# Designing a minibinder for LptC

The target is the lipopolysaccharide export system protein LptC.

Target sequence: MNKRQAIPYALLLIAFLTWLYLKPQDELAVLAEHHPSYIAYNLDNTHYDETGKITHKTYATKAISYSDKEITIFENPKVILYITNEQDNSVTTWQVTAQNGTLSENNKLLLFGDVWVKNLSLDQLVQTMNTEKMTVLLAEKELSSQLLVHWQGPQMKQQGIGMWASLASEELIVKKQVKSVYLNENK

Starting binder, 93 residues: SNPPKVYRLNKESVEEIKEEIKKKAEELDENENTAVKVITEDGEIYILRFQKVAGRYFRTTSLIDPDDGSILEARISGGTLDELLEVLDELLQ

In silico complex, binder last:
């Protein structure tokens, strides 16, 4: 293939990649053209399971809900997750904050911009996590990110790309570019 | 600090290794940690680090690249020491 034949294929590739880049933002543009079902300021919602226990609380400075699409857009969301240990009934609490969020299907929370996870009960190895983008499955108490995530506690600092965690089962997995620093090592 | 003790894992040694590691982990004070190195029959190298926070136990399992010592994968798990030591059975698989 000579250089003149490669130019048309390169232009088609650029055009295709540009189109792929622009596609994800079309959902937000479509939503902006629809009438929301409601707009709330200083949102403060408490959510319960079928037994009446609190599962999470949701706060936001602004929430825009499109009920016919089961989508809610948040500004400055804060979510408090409650996890009961079934053996001793102790409760572990986690706070998740970000600059922006999108809730779909009343369960999948996609968070963007300076995402922080903080253990409020001070009972876990990981006290904080930070990343730029994170998915939270509210019912499952699962966190994931395809980006670089940093996490730390009193005994360690770690980071890696591609993290999954279950707050309910107390598990965290990372598979790329893992780095760790440990403090207070004992023999 | 001293380098971690090295264990060679097989079906014959797994229960003895669990008991040795359990004794070390039971001696941990709050916010302390201890690490061991485990080499499987397949030659995989793992660092198992046990940590105590708020009276609870956590294990970090790190798969180590034998060529450069980098961490290929890490996993944090919480539980009782007996539950956390079950990782050794998983590593035999």

Every structure here is a computer model, and every effect on binding is predicted from such models rather than measured.

## Round 1: R56K and R75E

We begin with R56K and R75E, and the predicted effect is negative. On binder strand 4, K56 keeps the arginine's salt bridges to target D123 and E170 but loses its hydrogen bond to S90. On strand 5, E75 replaces a salt bridge to target E171 with a pairing of like charges. Repulsion is a plausible cost, though either mutation could contribute. The starting design remains the current lead.

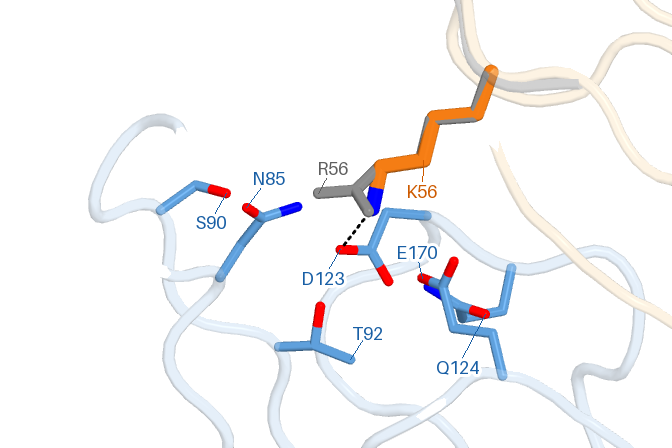
R56K near target S90, D123 and E170, with the old side chain in gray, the new one in orange and target residues in blue. Throughout, dashed lines are the polar contacts of just the one model drawn; the text follows the consensus of the predictions, so the two can differ.

## Round 2: R49K and R75F

With R49K and R75F, predicted affinity decreases sharply. K49, on binder strand 3, preserves both the packing against target Y182 and the salt bridge to E185. F75 still rests on target I173 but cannot pair with E171. A bulky ring may sit poorly beside that acid, but we cannot divide the blame, and neither mutation is kept.

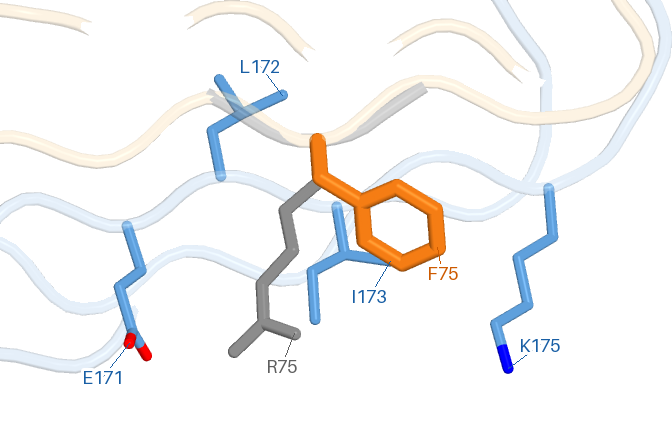
R75F beside target E171, L172, I173 and K175.

## Round 3: S1R

S1R is predicted to be tolerated, with no clear gain. The serine at the binder's N-terminus only grazes target E185, and arginine merely brushes E185 and N186. An opposite charge nearby does not guarantee a salt bridge. We keep the serine.

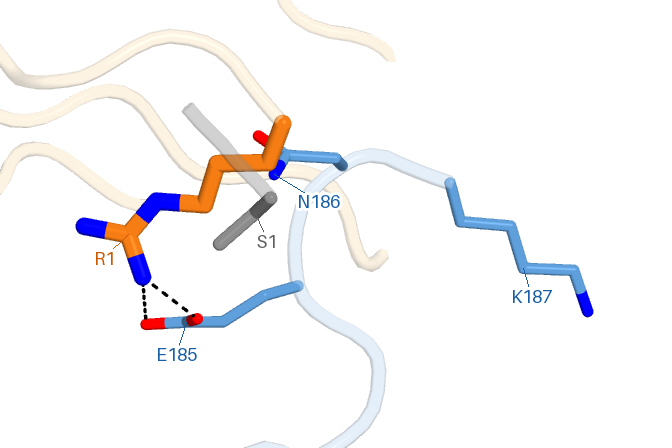
S1R near target E185, N186 and K187.

## Round 4: R56M

R56M is predicted to be severely damaging, so we discard it. Methionine still packs against target D123, but the salt bridges to D123 and E170 disappear, along with the hydrogen bond to S90. This single mutation suggests that the acidic patch needs a positive charge, and that a long side chain alone is not enough.

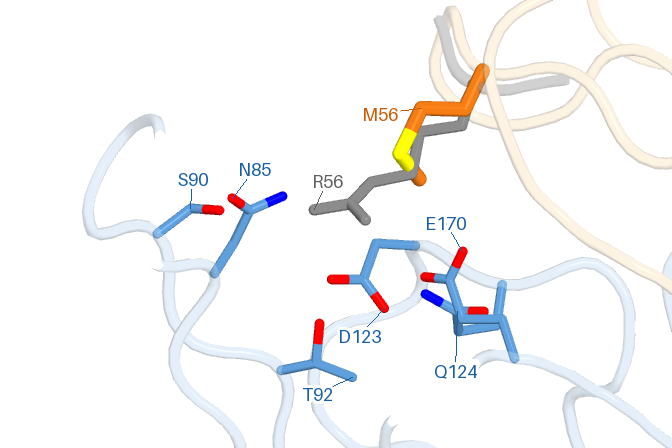
R56M among target S90, D123 and E170.

## Round 5: E73R

The E73R variant is predicted to bind worse. On binder strand 5, both glutamate and arginine lie against target K175, so the contacts themselves offer no explanation. We can infer that a positive charge is less welcome beside a lysine than a negative one. E73 stays.

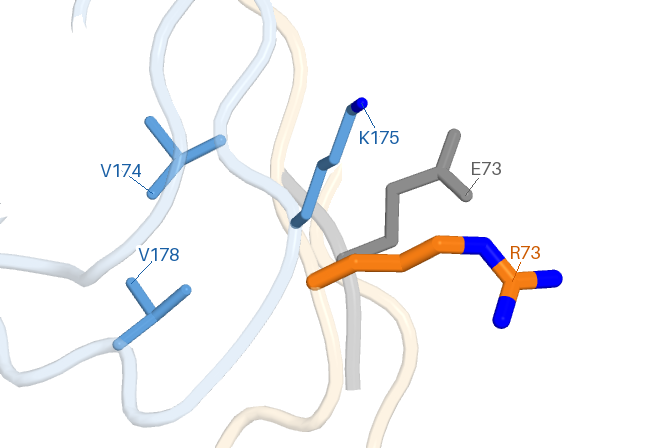
E73R near target V174, K175 and V178.

## Round 6: V53I and I76Y

Next come V53I and I76Y, whose predicted effect is strongly negative. On binder strand 3, I53 extends the valine's packing on target Q124 and L125 to include P154 and Q155. On strand 5, Y76 keeps the isoleucine's contacts with target L125 and L172, reaches W151 and hydrogen-bonds to Q158.

Why would a larger footprint do worse? Perhaps the extra bulk shifts the binder, since its R56 stops packing on target D123 and its R75 loses the bridge to E171. We drop both mutations.

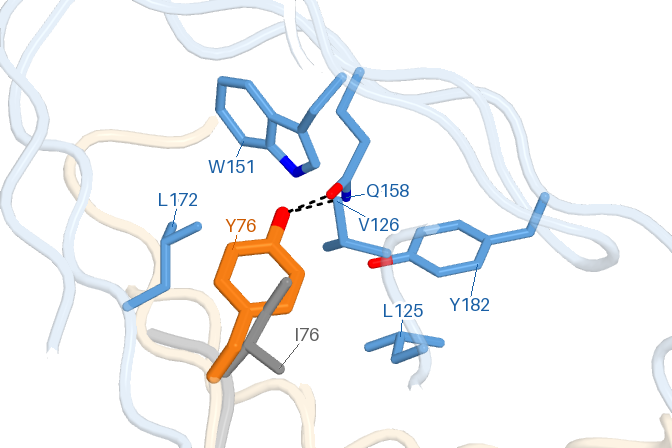
I76Y among target L125, W151, Q158 and L172.

## Round 7: R56K

On its own, R56K leaves predicted affinity about the same. Lysine gives up the hydrogen bond to target S90 and the packing on D123, yet holds the salt bridges to D123 and E170. Set against methionine, this points to charge as the essential feature, and it makes R75E the likelier culprit in round 1. With nothing gained, we retain R56.

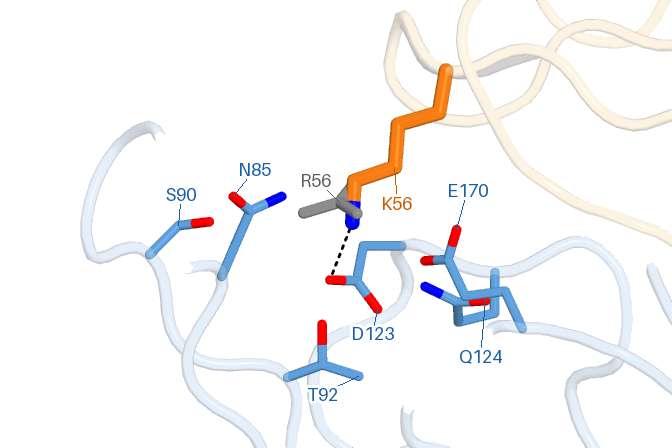
R56K near target S90, D123 and E170.

## Round 8: A74E

A74E is predicted to be tolerated but brings no advantage, and is not adopted. Binder strand 5 keeps its backbone pairing with target V174, while the glutamate adds hydrogen bonds to Q158 and S180 and packs on V178. Those bonds may only repay the cost of taking a carboxylate out of water.

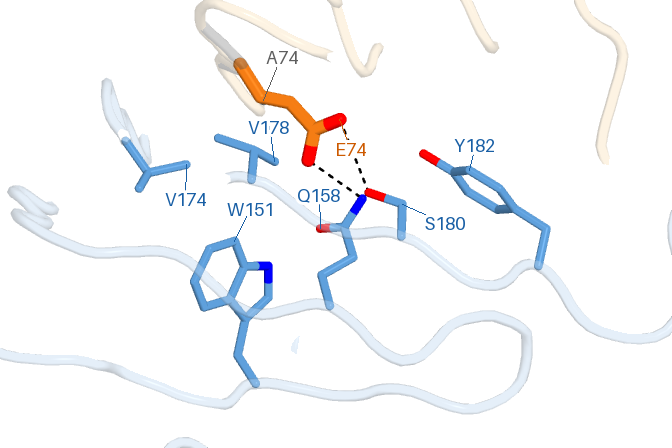
A74E near target Q158, V174, V178 and S180.

## Round 9: E73Q and I76R

Together, E73Q and I76R are predicted to be damaging. The uncharged Q73 leaves target K175 and settles against I173. R76 keeps the backbone pairing with target L172, but places a charged side chain against L125 and L172, where isoleucine is the more natural partner. Either change could account for the result, and the current lead stands.

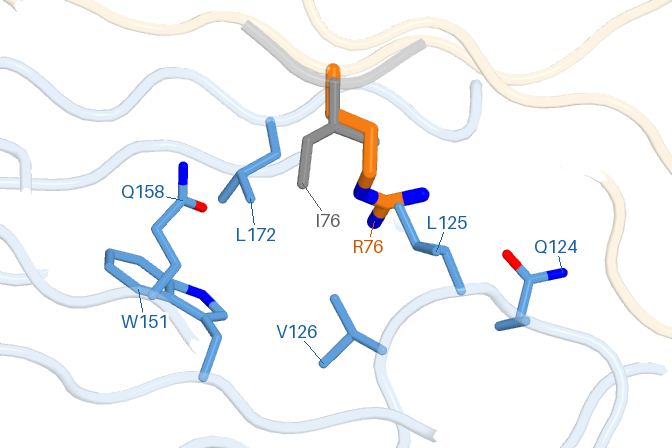
I76R among target L125, W151, Q158 and L172.

## Round 10: N2R

For N2R, the predicted effect is neutral. The asparagine, in the binder's N-terminal loop, packs against target K187, whereas arginine only skims N186 and K187. That contact at the end of the target chain seems to matter little, and we leave N2 in place.

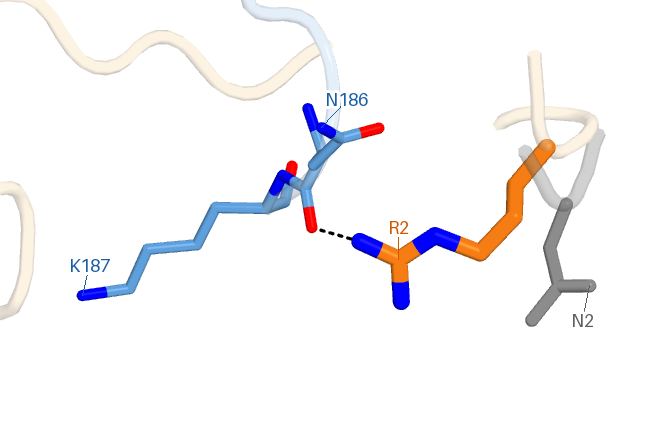
N2R near target N186 and K187.

## Round 11: N2W

N2W is predicted to bind about as well as the current lead. Tryptophan loses the packing on target K187 and finds no lasting partner. A large hydrophobic ring has little to offer without a surface to cover, and we pass it over.

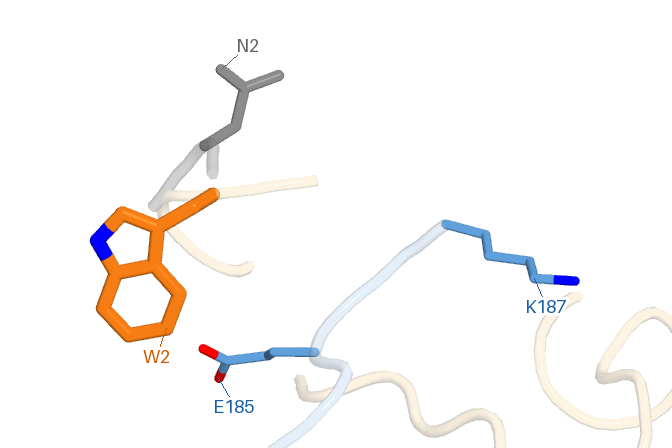
N2W near target E185 and K187.

## Round 12: P3G

Predicted affinity is essentially unchanged by P3G. Neither proline nor glycine at this binder loop position makes a persistent contact with the target, so the added flexibility appears irrelevant to the interface. We continue with the starting design.

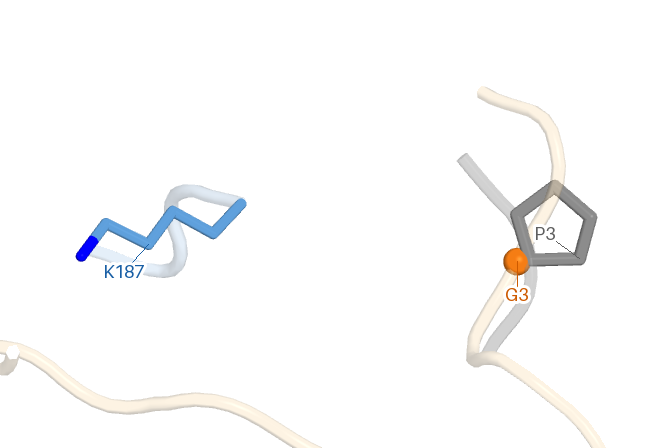
P3G with target K187.

## Round 13: R56F and F58H

The combination of R56F and F58H is predicted to bind much worse. F56 has no stable target contact, abandoning S90, D123 and E170. Along the same binder strand, H58 retains the phenylalanine's packing on target Q124 and L125 and adds a hydrogen bond to Q124. Given round 4, the missing charge is the likely problem, although histidine may contribute. Both are set aside.

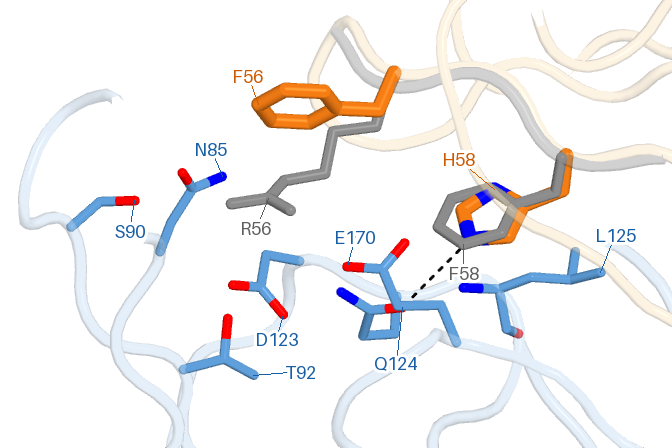
R56F and F58H near target S90, D123, Q124, L125 and E170.

## Round 14: E32Q and R75A

With E32Q and R75A, predicted affinity increases. On binder strand 2, E32 only grazes target Q155, N184 and N186, whereas the neutral Q32 packs against N186. Its neighbor N33 gains a hydrogen bond to target Q155. A75 surrenders the salt bridge to target E171 and makes only glancing contact with L172 and I173.

That bridge is evidently dispensable, so the trouble in rounds 1 and 2 may owe more to what was introduced than to what was lost. We cannot credit either mutation alone, and both enter the new current lead.

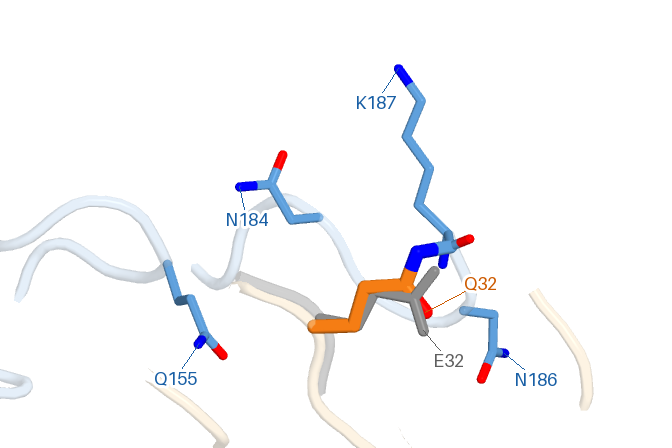
E32Q near target Q155, N184, N186 and K187.

## Round 15: R56H and F58W

R56H with F58W has a negative predicted effect. Histidine is shorter than arginine and usually uncharged, and it holds none of the contacts with target S90, D123 or E170. W58 keeps the packing on target Q124 and L125 and reaches E170, but that seems a poor substitute for the salt bridges. The current lead is unchanged.

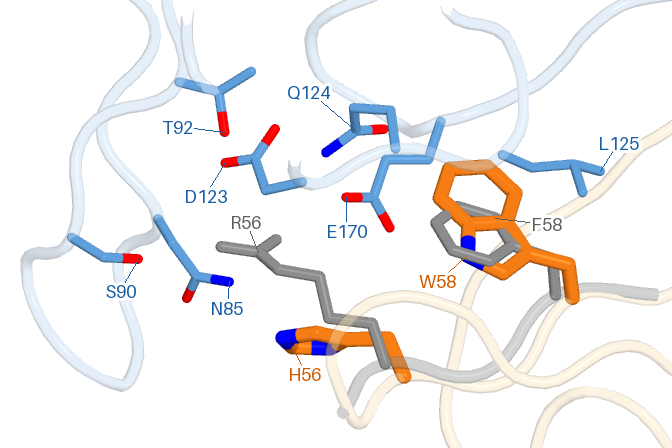
R56H and F58W near target S90, D123, Q124, L125 and E170.

## Round 16: Q51F

Q51F is predicted to be advantageous. In the current lead, this glutamine on binder strand 3 packs against target L125 and Q155. Phenylalanine keeps both and adds M156 and Y182, while binder T60 gains a hydrogen bond to Y182. Leucine, methionine and tyrosine offer a largely nonpolar surface, which an aromatic ring probably covers better than an amide does. We carry F51 forward.

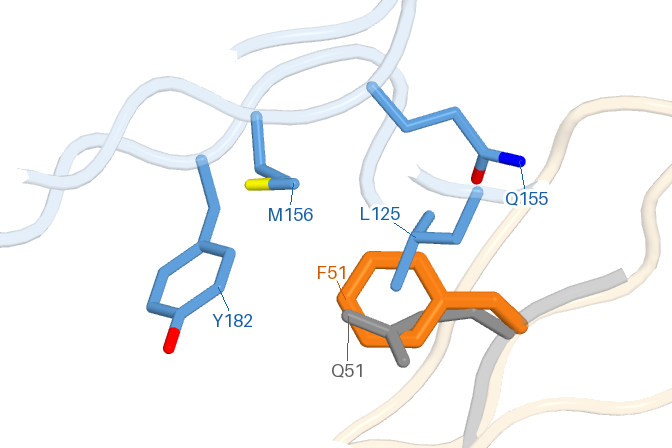
Q51F among target L125, Q155, M156 and Y182.

## Round 17: Q32E and T60V

Q32E and T60V together are predicted to be tolerated, without improving on the current lead. The restored E32 keeps the backbone hydrogen bond that Q32 now makes to target Q155, and also packs against and hydrogen-bonds to N186. On binder strand 4, V60 lacks the hydroxyl that bonded to target Y182 and only brushes L125, Q158 and Y182. The changes may offset each other, or both may be minor. We keep Q32 and T60.

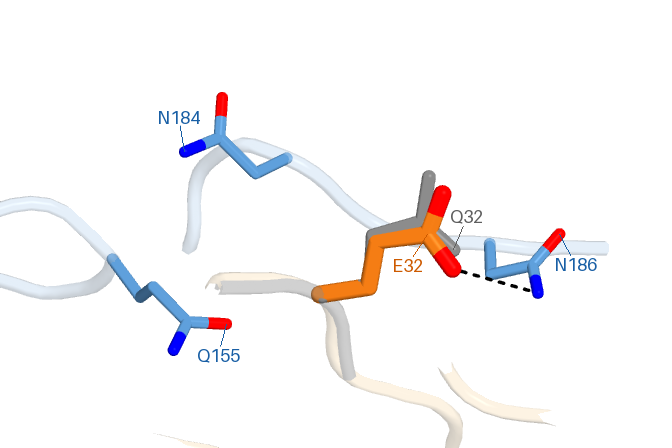
Q32E near target Q155, N184 and N186.

## Round 18: R56P

R56P is predicted to bind worse and is not kept. Proline just grazes target D123, losing the salt bridges to D123 and E170 and the hydrogen bond to S90. Binder F58 now reaches target E170, while binder T60 loses its bond to Y182. Proline is also awkward in a strand, but the missing charge is what it shares with the other costly replacements here.

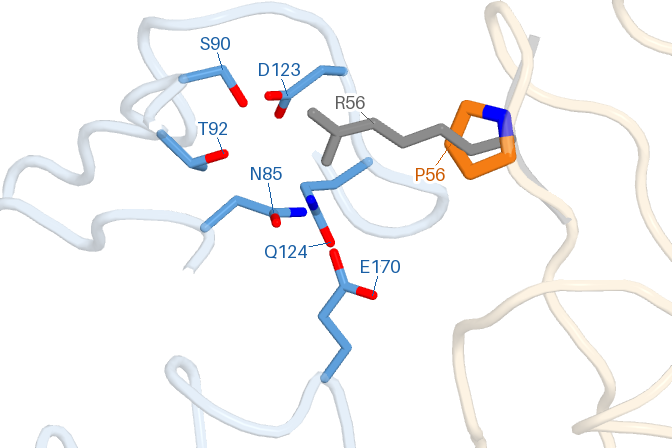
R56P near target S90, D123 and E170.

## What LptC wants from a binder

The best design comes from round 16 and carries E32Q, Q51F and R75A. It is predicted to bind better than the starting design, and its interface is modelled with confidence.

Final sequence: SNPPKVYRLNKESVEEIKEEIKKKAEELDENQNTAVKVITEDGEIYILRFFKVAGRYFRTTSLIDPDDGSILEAAISGGTLDELLEVLDELLQ

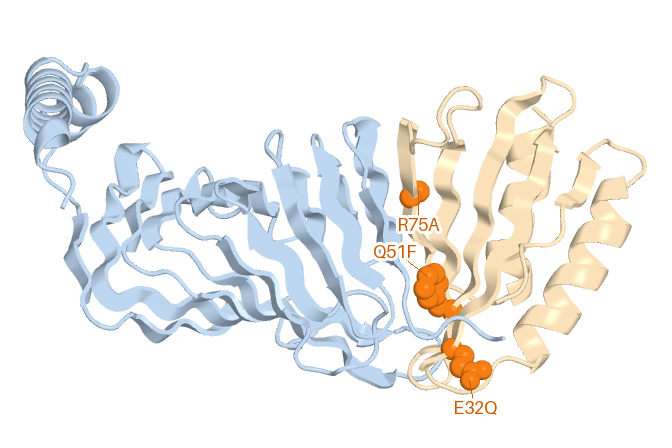
The final complex, with the target in pale blue, the binder in pale orange and the side chains that differ from the start as orange spheres.

The modelled interface rests on backbone pairing. Binder A74, I76 and G78 run alongside target V174, L172 and E170, while binder N33 pairs with target N184 and N186. Nearby, binder N31, Q32, N33 and K52 hydrogen-bond to target Q155, and binder R49 packs on target Y182 and bridges to E185.

Among side chains, the predictions most clearly favor a long, positively charged residue at binder position 56, facing target D123 and E170. Arginine or lysine serves, and every variant without that charge fares worse. They also favor nonpolar packing around target L125, with phenylalanine at binder position 51 joining V53, F58 and I76. More bulk is not automatically helpful, as enlarging 53 and 76 together shows.

On binder strand 5, the predictions favor keeping glutamate at 73 and avoiding arginine beside target K175. Alanine at 75 is compatible with better predicted binding, while glutamate or phenylalanine there, and arginine at 76, appear only in poorer designs, though always with a second mutation. The binder's first three positions make little difference, and extra hydrogen bonds alone do not ensure a gain. What the predictions favor is a binder that preserves the strand pairing, answers the acidic patch with a positive charge and covers the nonpolar surface formed by target L125, M156 and Y182.